The target is UPF0102 protein HOJ77_03100, a bacterial protein, and the binder is an antibody Fv with a heavy chain (HC) and a light chain (LC), each numbered sequentially from its first residue.

Target: MAKHNKLGKDGELIAFMVLQRDGYNILQTNWKFQKAEVDIIAQKDGFLIFIEVKTRGSKKFGNPSDSIDKKKISLYKDAVEGYLEQYPSELEVRFDVVNIIIGKDETEIEHIPNAF

Starting binder: VH: QVQLVQSGAEVKKPGSSVKVSCKASGGTSGPSTLSWVRQAPGQGLEWMGWIIPTPGVVNYAQKFQGRVIITADESSNTAYMELNSLKSEDTAVYYCAKDLNPSNPYSPDDPGQKIEIWGQGTMVTVSS VL: DIVLTQTPLSLPVSLGDQASISCRSSQSLVNSNGNTHLHWYLQKPGQSPKLLIYKVSNRASGVPDRFSGSGSGTDFTLKISRVEAEDLGVYFCSQEYRSFRWTFGAGTKLELK

Backbone model:
Amino acid sequence: MAKHNKLGKDGELIAFMVLQRDGYNILQTNWKFQKAEVDIIAQKDGFLIFIEVKTRGSKKFGNPSDSIDKKKISLYKDAVEGYLEQYPSELEVRFDVVNIIIGKDETEIEHIPNAF
Amino acid sequence: QVQLVQSGAEVKKPGSSVKVSCKASGGTSGPSTLSWVRQAPGQGLEWMGWIIPTPGVVNYAQKFQGRVIITADESSNTAYMELNSLKSEDTAVYYCAKDLNPSNPYSPDDPGQKIEIWGQGTMVTVSS
Amino acid sequence: DIVLTQTPLSLPVSLGDQASISCRSSQSLVNSNGNTHLHWYLQKPGQSPKLLIYKVSNRASGVPDRFSGSGSGTDFTLKISRVEAEDLGVYFCSQEYRSFRWTFGAGTKLELK
Repeated sequence: MAKHNKLGKDGELIAFMVLQRDGYNILQTNWKFQKAEVDIIAQKDGFLIFIEVKTRGSKKFGNPSDSIDKKKISLYKDAVEGYLEQYPSELEVRFDVVNIIIGKDETEIEHIPNAF
Repeated sequence: QVQLVQSGAEVKKPGSSVKVSCKASGGTSGPSTLSWVRQAPGQGLEWMGWIIPTPGVVNYAQKFQGRVIITADESSNTAYMELNSLKSEDTAVYYCAKDLNPSNPYSPDDPGQKIEIWGQGTMVTVSS
Repeated sequence: DIVLTQTPLSLPVSLGDQASISCRSSQSLVNSNGNTHLHWYLQKPGQSPKLLIYKVSNRASGVPDRFSGSGSGTDFTLKISRVEAEDLGVYFCSQEYRSFRWTFGAGTKLELK
């Protein structure tokens, strides 16, 4: 049974839809390596892209794009190394954020390339 | 082949509500939006909102917030649009439309190609 | 929401003419991932709208090559190189750029002189 809340899982489904519709080749979802978990790994335009999905239930709690801490960035870099050991690639690595706000009557979606 | 089949025409009185159904037949895969769009006689197209049936997330057009409720029943592959507090200006043909994702691994279409299907429309007439 | 302004609203033509329809957006439709979600539709009387052009310039399946789309940012154009009888009807531009919030232009009626 998953320990993640429903809001986070809904956000990841929406992010998957957004990226797939925009022509991203989705390679992995919820990929784990040691202490790191990467929400989405995708490929597009010569990039291998590691994507963090940030989801909130209301604008009242601020924009989900609020900073990604240094520990998380370090874990993502470890995940890149682990991924490339299993799936060698010559593609340039990129880190993106997808911000999602799921309200009662509105949903906001923002994809930020090169976010970290 | 995916088709969208809508419920039949309705005649309503001002102040009442209408609930239009849109049943998808044929397979779809992955999350996608299902939108409701209306067209008053002789007028243009107005988007009312969308639903992503799984996980049931909605997004309503500002004009219809507070009056529209969009839902989906995954077990029957049916979406619904309910419009409350009807007025004569709500007389229109109501369409459902679905954007099929061509990059979905279960679709035979070219990656990146936009594929969109529309229901046949449901005439809703609001008159005294 | 994003407003799309179409011109002209009525376009009388003779068969074989070139036709050009303009769509202007109240804000840029280029999103942060580089895509531009501006689409064109044809609606004939009594029918649902039918997709012609997606993402500015890509013809939908089955659409003849006499239809072409172009533009950038906020200004977009649909062209028909040689109008045929089957091309008559109302043309709409649409966008769903931010969070798939779909809006439409008011339409351009392509009709015989």

Structures and outcomes alike are computed here, not measured: they are plausible predictions from a structural model, and no experiment has checked them.

The first design makes two replacements in the starting binder, which serves as the baseline. One is S to A at position 32 of the HC, in CDR-H1, where S32 makes only slight contact with the target's M17. The other is F to R at position 100 of the LC, in CDR-L3, where F100 lies against the target's M17, V18, R21 and I109. The pair is strongly disfavored by the calculation, and the baseline stands. The model no longer places the binder with confidence, so there are no new contacts to read. A likely factor is that R100 brings a positive charge close to the target's own R21, though the two replacements can't be separated.

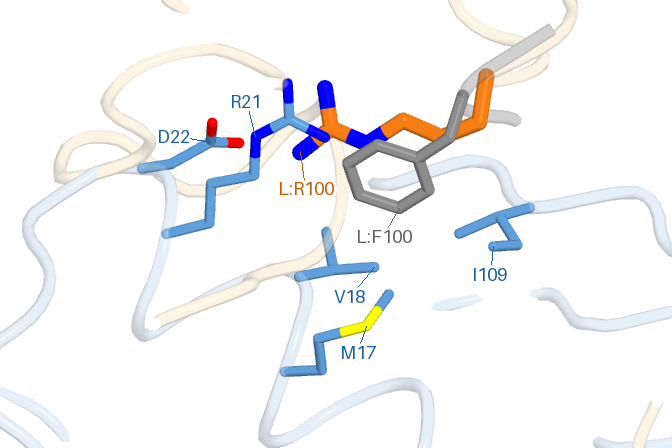
LC F100R laid onto the earlier pose, with the old side chain in gray, the new one in orange and the target's M17, V18, R21, D22 and I109 in blue. In every panel, a dashed line is a polar contact in that particular model; the text follows the consensus of the predictions, so the two can differ.

The next design combines N to G at position 59 of the HC with R to G at position 101 of the LC. N59 sits in CDR-H2, where it touches the target's E106 and T107 and its side chain hydrogen-bonds to the backbone of T107. R101, in CDR-L3, just grazes E106. By the score this design is far inferior to the baseline, which is kept. Again the model settles on no reliable placement. Glycine has no side chain to make the hydrogen bond that N59 provides, which may explain part of the loss, but R101 changes too and its share is unknown.

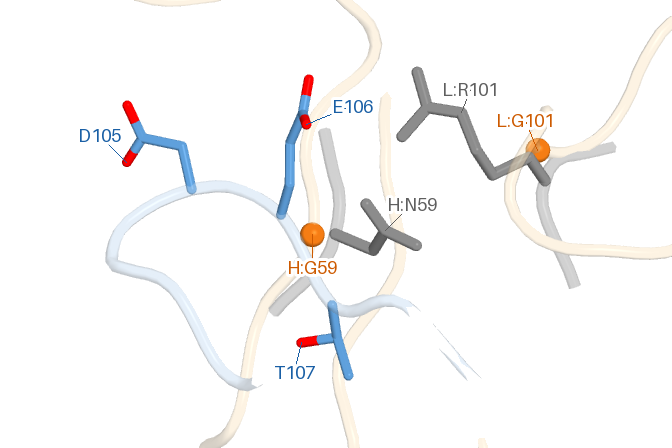
HC N59G and LC R101G laid onto the earlier pose, near the target's D105, E106 and T107.

Position 59 of the HC comes up again, this time alone, with N to I. The residue being replaced is the same N59, in contact with E106 and T107 and hydrogen-bonded to the backbone of T107. The modelled interaction gets much weaker, and the baseline is unchanged. No trustworthy pose emerges. Isoleucine fills space, but its side chain is purely hydrocarbon and cannot form a hydrogen bond, so the polar group of N59 is probably what is missed.

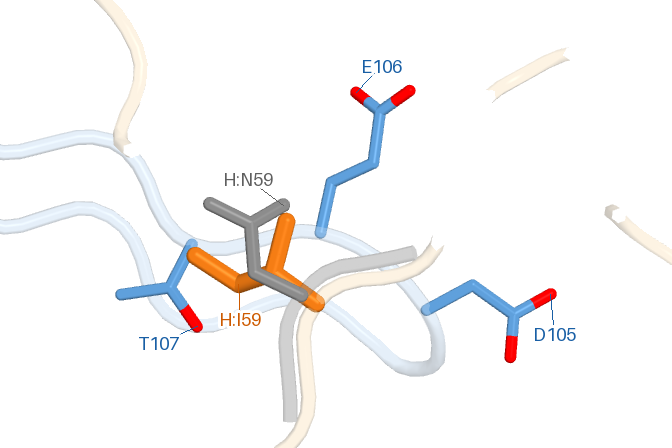
HC N59I laid onto the earlier pose, with the target's D105, E106 and T107.

Another design pairs N to D at position 59 of the HC with N to D at position 101 of the same chain. N59 has the contacts already described, while N101, in CDR-H3, rests against the target's Q20. The calculation disfavors the pair by a wide margin, so neither replacement is carried forward. The binder's position is again uncertain. Aspartate resembles asparagine in size but is negatively charged, and the target has D105 and E106 beside position 59. Repulsion there is a reasonable suspicion, although the change at position 101 may also contribute.

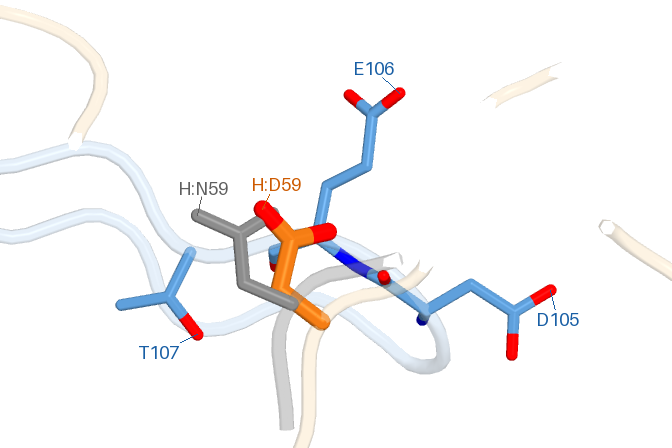
HC N59D laid onto the earlier pose, with the target's D105, E106 and T107.

Attention returns to CDR-L3 of the LC with F to M at position 100, made alone. F100 touches M17, V18, R21 and I109 of the target. The result is far inferior by the score, and the baseline remains. The model offers no dependable contacts for M100. Methionine is also large and hydrophobic, so greasiness alone does not seem to be enough; the flat aromatic ring of phenylalanine may be what this site needs.

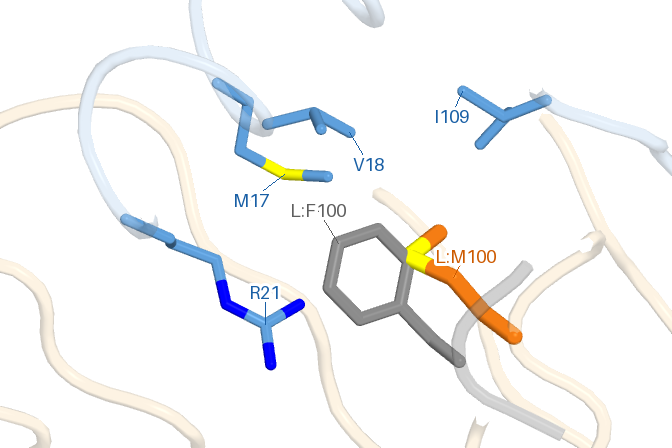
LC F100M, with the target's M17, V18, R21 and I109.

Two LC replacements come together next: N to D at position 31, in CDR-L1, and F to P at position 100. N31 lies at the edge of the target's D22 with little contact, and F100 holds the same four residues as before. This combination is heavily disfavored by the calculation and is dropped. Its pose can't be trusted. D31 would put a negative charge near the negative D22, and P100 would remove the aromatic ring; either could hurt, and this design can't say which matters more.

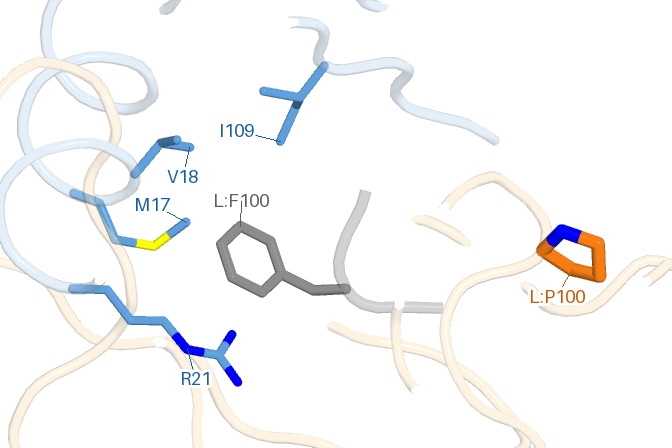
LC F100P laid onto the earlier pose, with the target's M17, V18, R21 and I109.

The following design changes one residue, N to A at position 33 of the LC. N33 sits in CDR-L1, where it hydrogen-bonds to the target's D22 and also touches D22, Y24 and H111. The modelled interaction gets much stronger, and A33 becomes part of the new baseline. A33 still touches D22 and Y24 but gives up the hydrogen bond and the contact with H111. On the HC, T33 gains a hydrogen bond to R21, and D99 gains closer contact with the same residue. A small nonpolar side chain may simply suit this spot better than a polar one, with the lost hydrogen bond costing little.

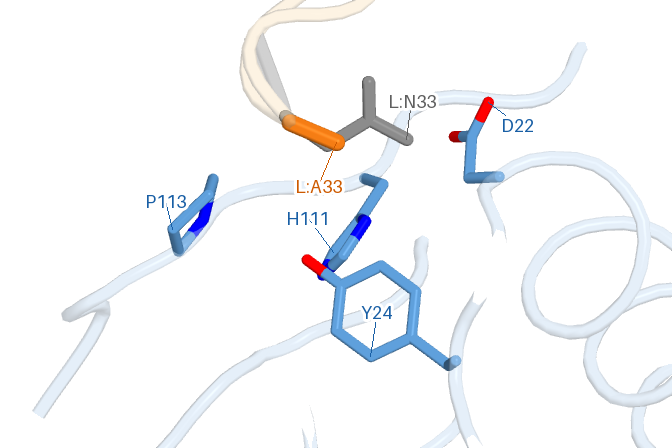
LC N33A, with the target's D22, Y24, H111 and P113.

With A33 in place, a design makes two HC replacements: P to L at position 31, in CDR-H1, and I to V at position 52, in CDR-H2. P31 touches the target's L13 and M17, and I52 also touches M17. The pair is far inferior to the baseline by the score, and both original residues stay. The model can't place this variant reliably. Both new side chains are still hydrophobic, so a change in size or shape is the likeliest problem, but the design doesn't show which position is responsible.

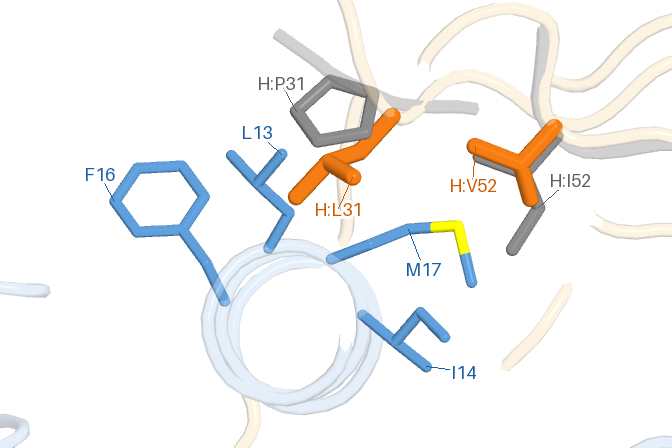
HC P31L and I52V laid onto the earlier pose, with the target's L13, I14, F16 and M17.

Position 100 of the LC is changed again, now F to S. F100 keeps its contacts with M17, V18, R21 and I109 in the current baseline. The calculation strongly disfavors the replacement, and F100 is retained. No confident placement results. Serine is small and polar, so it can't cover the hydrophobic surface that the phenylalanine ring covers, which probably accounts for much of the loss.

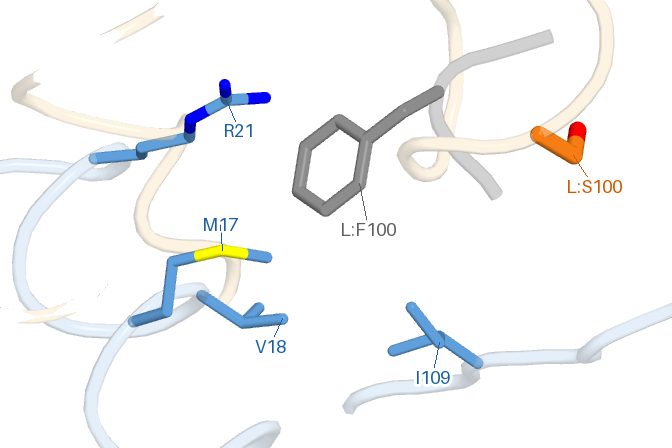
LC F100S laid onto the earlier pose, with the target's M17, V18, R21 and I109.

N to D at position 59 of the HC now appears without a partner. As before, N59 touches E106 and T107 and its side chain hydrogen-bonds to the backbone of T107. The modelled interaction becomes much weaker, and the baseline holds. Here the binder settles in a different pose, in which D59 has no lasting contact with the target. With no second replacement to share the blame, the added negative charge near D105 and E106 looks like a plausible cause.

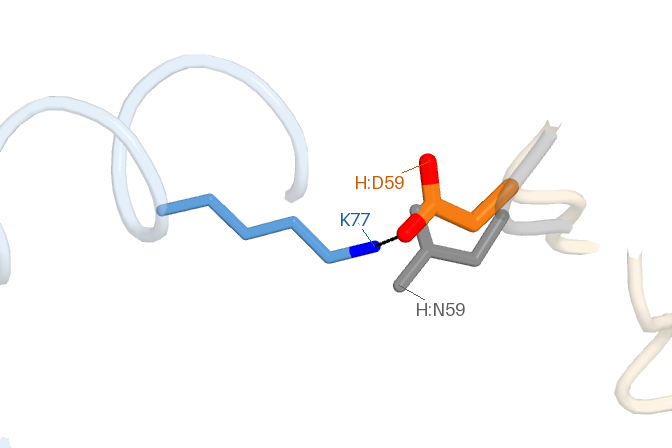
HC N59D, with the old binder laid onto the new pose and the target's K77 drawn.

The next design replaces P with A at position 31 of the HC. P31, in CDR-H1, lies against L13 and M17 of the target. This is far inferior by the score, so P31 stays. The new pose is too uncertain to show what A31 touches. Alanine is also nonpolar but smaller, and it probably covers less of the hydrophobic patch around L13 and M17.

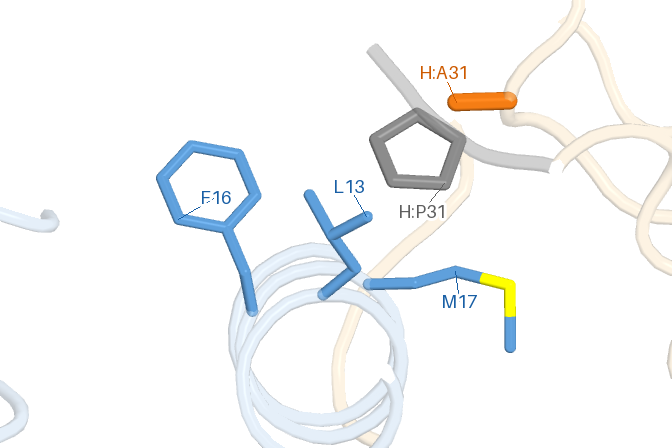
HC P31A laid onto the earlier pose, with the target's L13, F16 and M17.

At position 100 of the LC, F gives way to G. The ring being removed is the one in contact with M17, V18, R21 and I109. The design is disfavored by a large margin, and nothing is carried forward. The model finds no secure placement. Glycine leaves nothing beyond the backbone to fill the space, so losing the whole aromatic side chain is the simplest explanation.

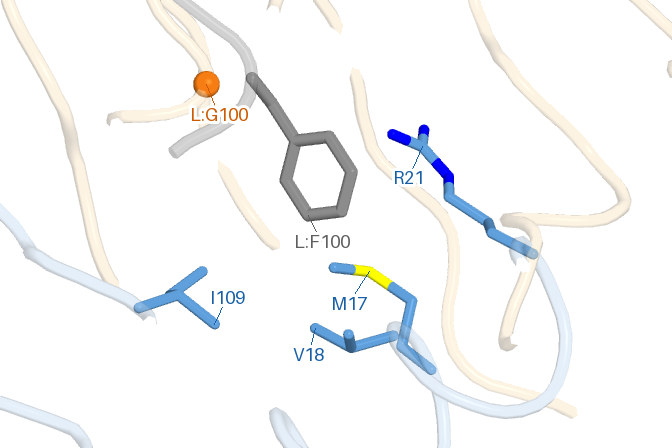
LC F100G laid onto the earlier pose, with the target's M17, V18, R21 and I109.

CDR-L1 of the LC is next, with N to W at position 31. In the current baseline N31 hydrogen-bonds to the target's D22. The modelled interaction gets much weaker, and N31 is kept. W31 has no reliable contacts to report. Tryptophan is far larger than asparagine and mostly hydrophobic, so it is probably a poor match for a place beside a charged aspartate.

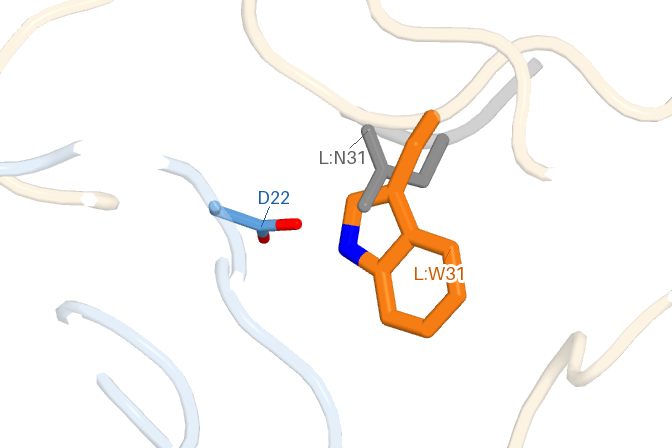
LC N31W laid onto the earlier pose, with the target's D22.

Another design puts L in place of Y at position 106 of the HC. Y106 belongs to CDR-H3 and has only a faint contact with the target's N25. By the score the result is far inferior to the baseline, which is unchanged. The pose is not dependable either. So slight a contact does not explain so large a loss, and the cause remains open.

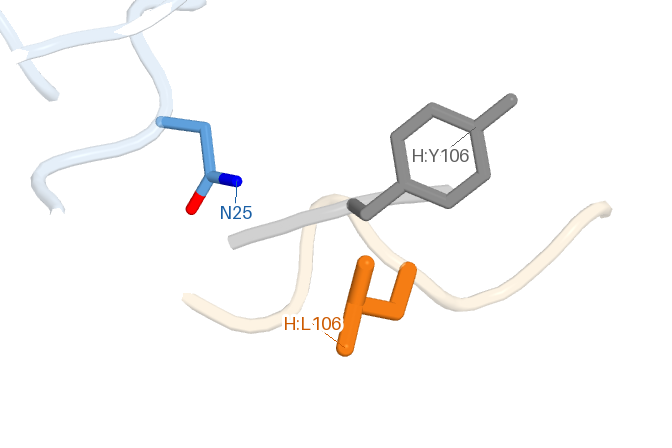
HC Y106L, with the target's N25.

Two HC replacements follow: P to F at position 55, in CDR-H2, and G to V at position 112, in CDR-H3. P55 touches the target's D10 and L13, while G112 comes only marginally near R21 and G23. The calculation strongly disfavors the pair, and the baseline is kept. No firm placement is found. Both new side chains are bulkier than the old ones, so crowding is possible at either position, and the design can't tell them apart.

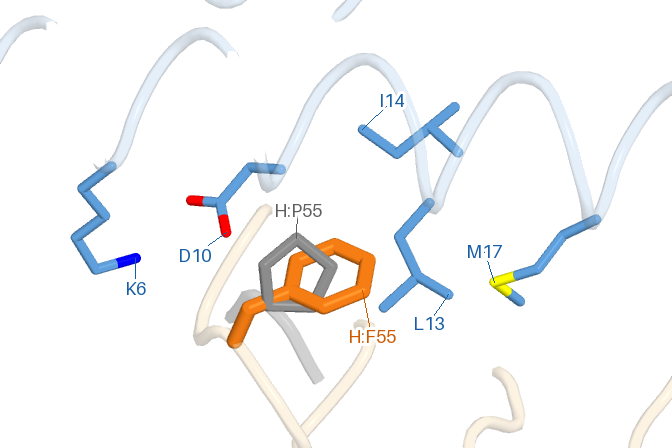
HC P55F, with the target's K6, D10, L13, I14 and M17.

Position 55 of the HC is then changed alone, from P to I. P55 again starts in contact with D10 and L13. This design is superior by the score, a plain gain, and I55 joins A33 in the baseline. I55 keeps both contacts and adds one with I14, so more hydrophobic surface is probably covered. Elsewhere there is some trading. HC V57 picks up D10 but loses I14, HC T33 loses its hydrogen bond to R21, and HC V58 loses its contact with D105. On the LC, H37 now touches R21, and the backbone of E96 hydrogen-bonds to it.

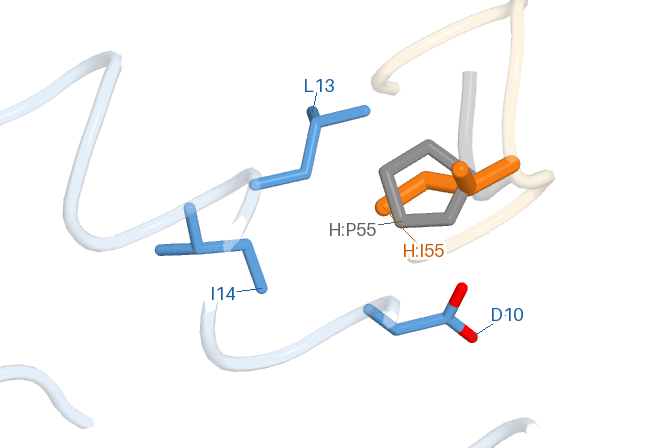
HC P55I, with the target's D10, L13 and I14.

One more design pairs N to G at position 101 of the HC with E to D at position 96 of the LC. In the current baseline N101, in CDR-H3, has no steady contact with the target, and E96, in CDR-L3, hydrogen-bonds to R21 through its backbone. The pair is favored by the calculation, again a plain gain, and both replacements are kept. G101 only brushes R21, and D96 has no lasting contact. The backbones of HC P31 and D99 each gain a hydrogen bond to R21, and V57 regains I14 while losing D10; LC H37 no longer touches R21. The gain may reflect R21 being held more by the HC, but the two replacements can't be credited separately.

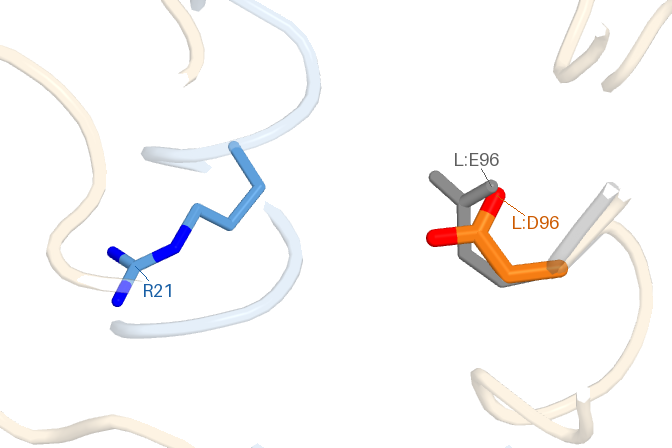
LC E96D, with the target's R21.

The last design is therefore the overall best, with P55I and N101G in the HC and N33A and E96D in the LC. It is predicted to be far superior to the starting binder, and its interface is modelled with confidence.

Final binder: VH: QVQLVQSGAEVKKPGSSVKVSCKASGGTSGPSTLSWVRQAPGQGLEWMGWIIPTIGVVNYAQKFQGRVIITADESSNTAYMELNSLKSEDTAVYYCAKDLGPSNPYSPDDPGQKIEIWGQGTMVTVSS VL: DIVLTQTPLSLPVSLGDQASISCRSSQSLVNSAGNTHLHWYLQKPGQSPKLLIYKVSNRASGVPDRFSGSGSGTDFTLKISRVEAEDLGVYFCSQDYRSFRWTFGAGTKLELK

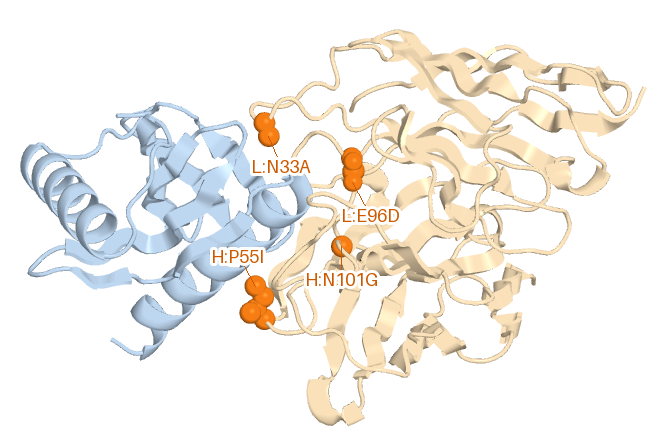
The whole final complex, with the target in pale blue, the binder in pale orange and the side chains that differ from the start as orange spheres.

Taken together, the predictions favor a binder that covers the target's hydrophobic surface closely and respects the charges around it. The clearest demand is at LC position 100, beside M17, V18, R21 and I109: keep the aromatic F, since M, S and G each fail alone, and R and P fail in pairs. HC position 59 needs the neutral, hydrogen-bonding side chain of N next to T107; I and D both fail alone, and G fails in a pair. A negative charge there is best avoided, with D105 and E106 so close.

Near L13 and M17, HC position 31 favors P. A fails alone, and L fails alongside a change at position 52. HC position 55 favors a mid-sized hydrophobic side chain such as I, which reaches D10, L13 and I14; the larger F fails, though only together with G112V. On the LC, position 33 favors small, nonpolar A, while position 31 favors N beside D22. W fails there alone, and D fails in a pair. HC Y106 is also worth keeping, even though its contacts don't show why.

Finally, R21 wants a negatively charged partner, and in the final model HC D99 fills that role with a salt bridge. That position was never varied, so this rests on the modelled contacts alone. The benefit of G at HC position 101 and D at LC position 96 is predicted only for the two together.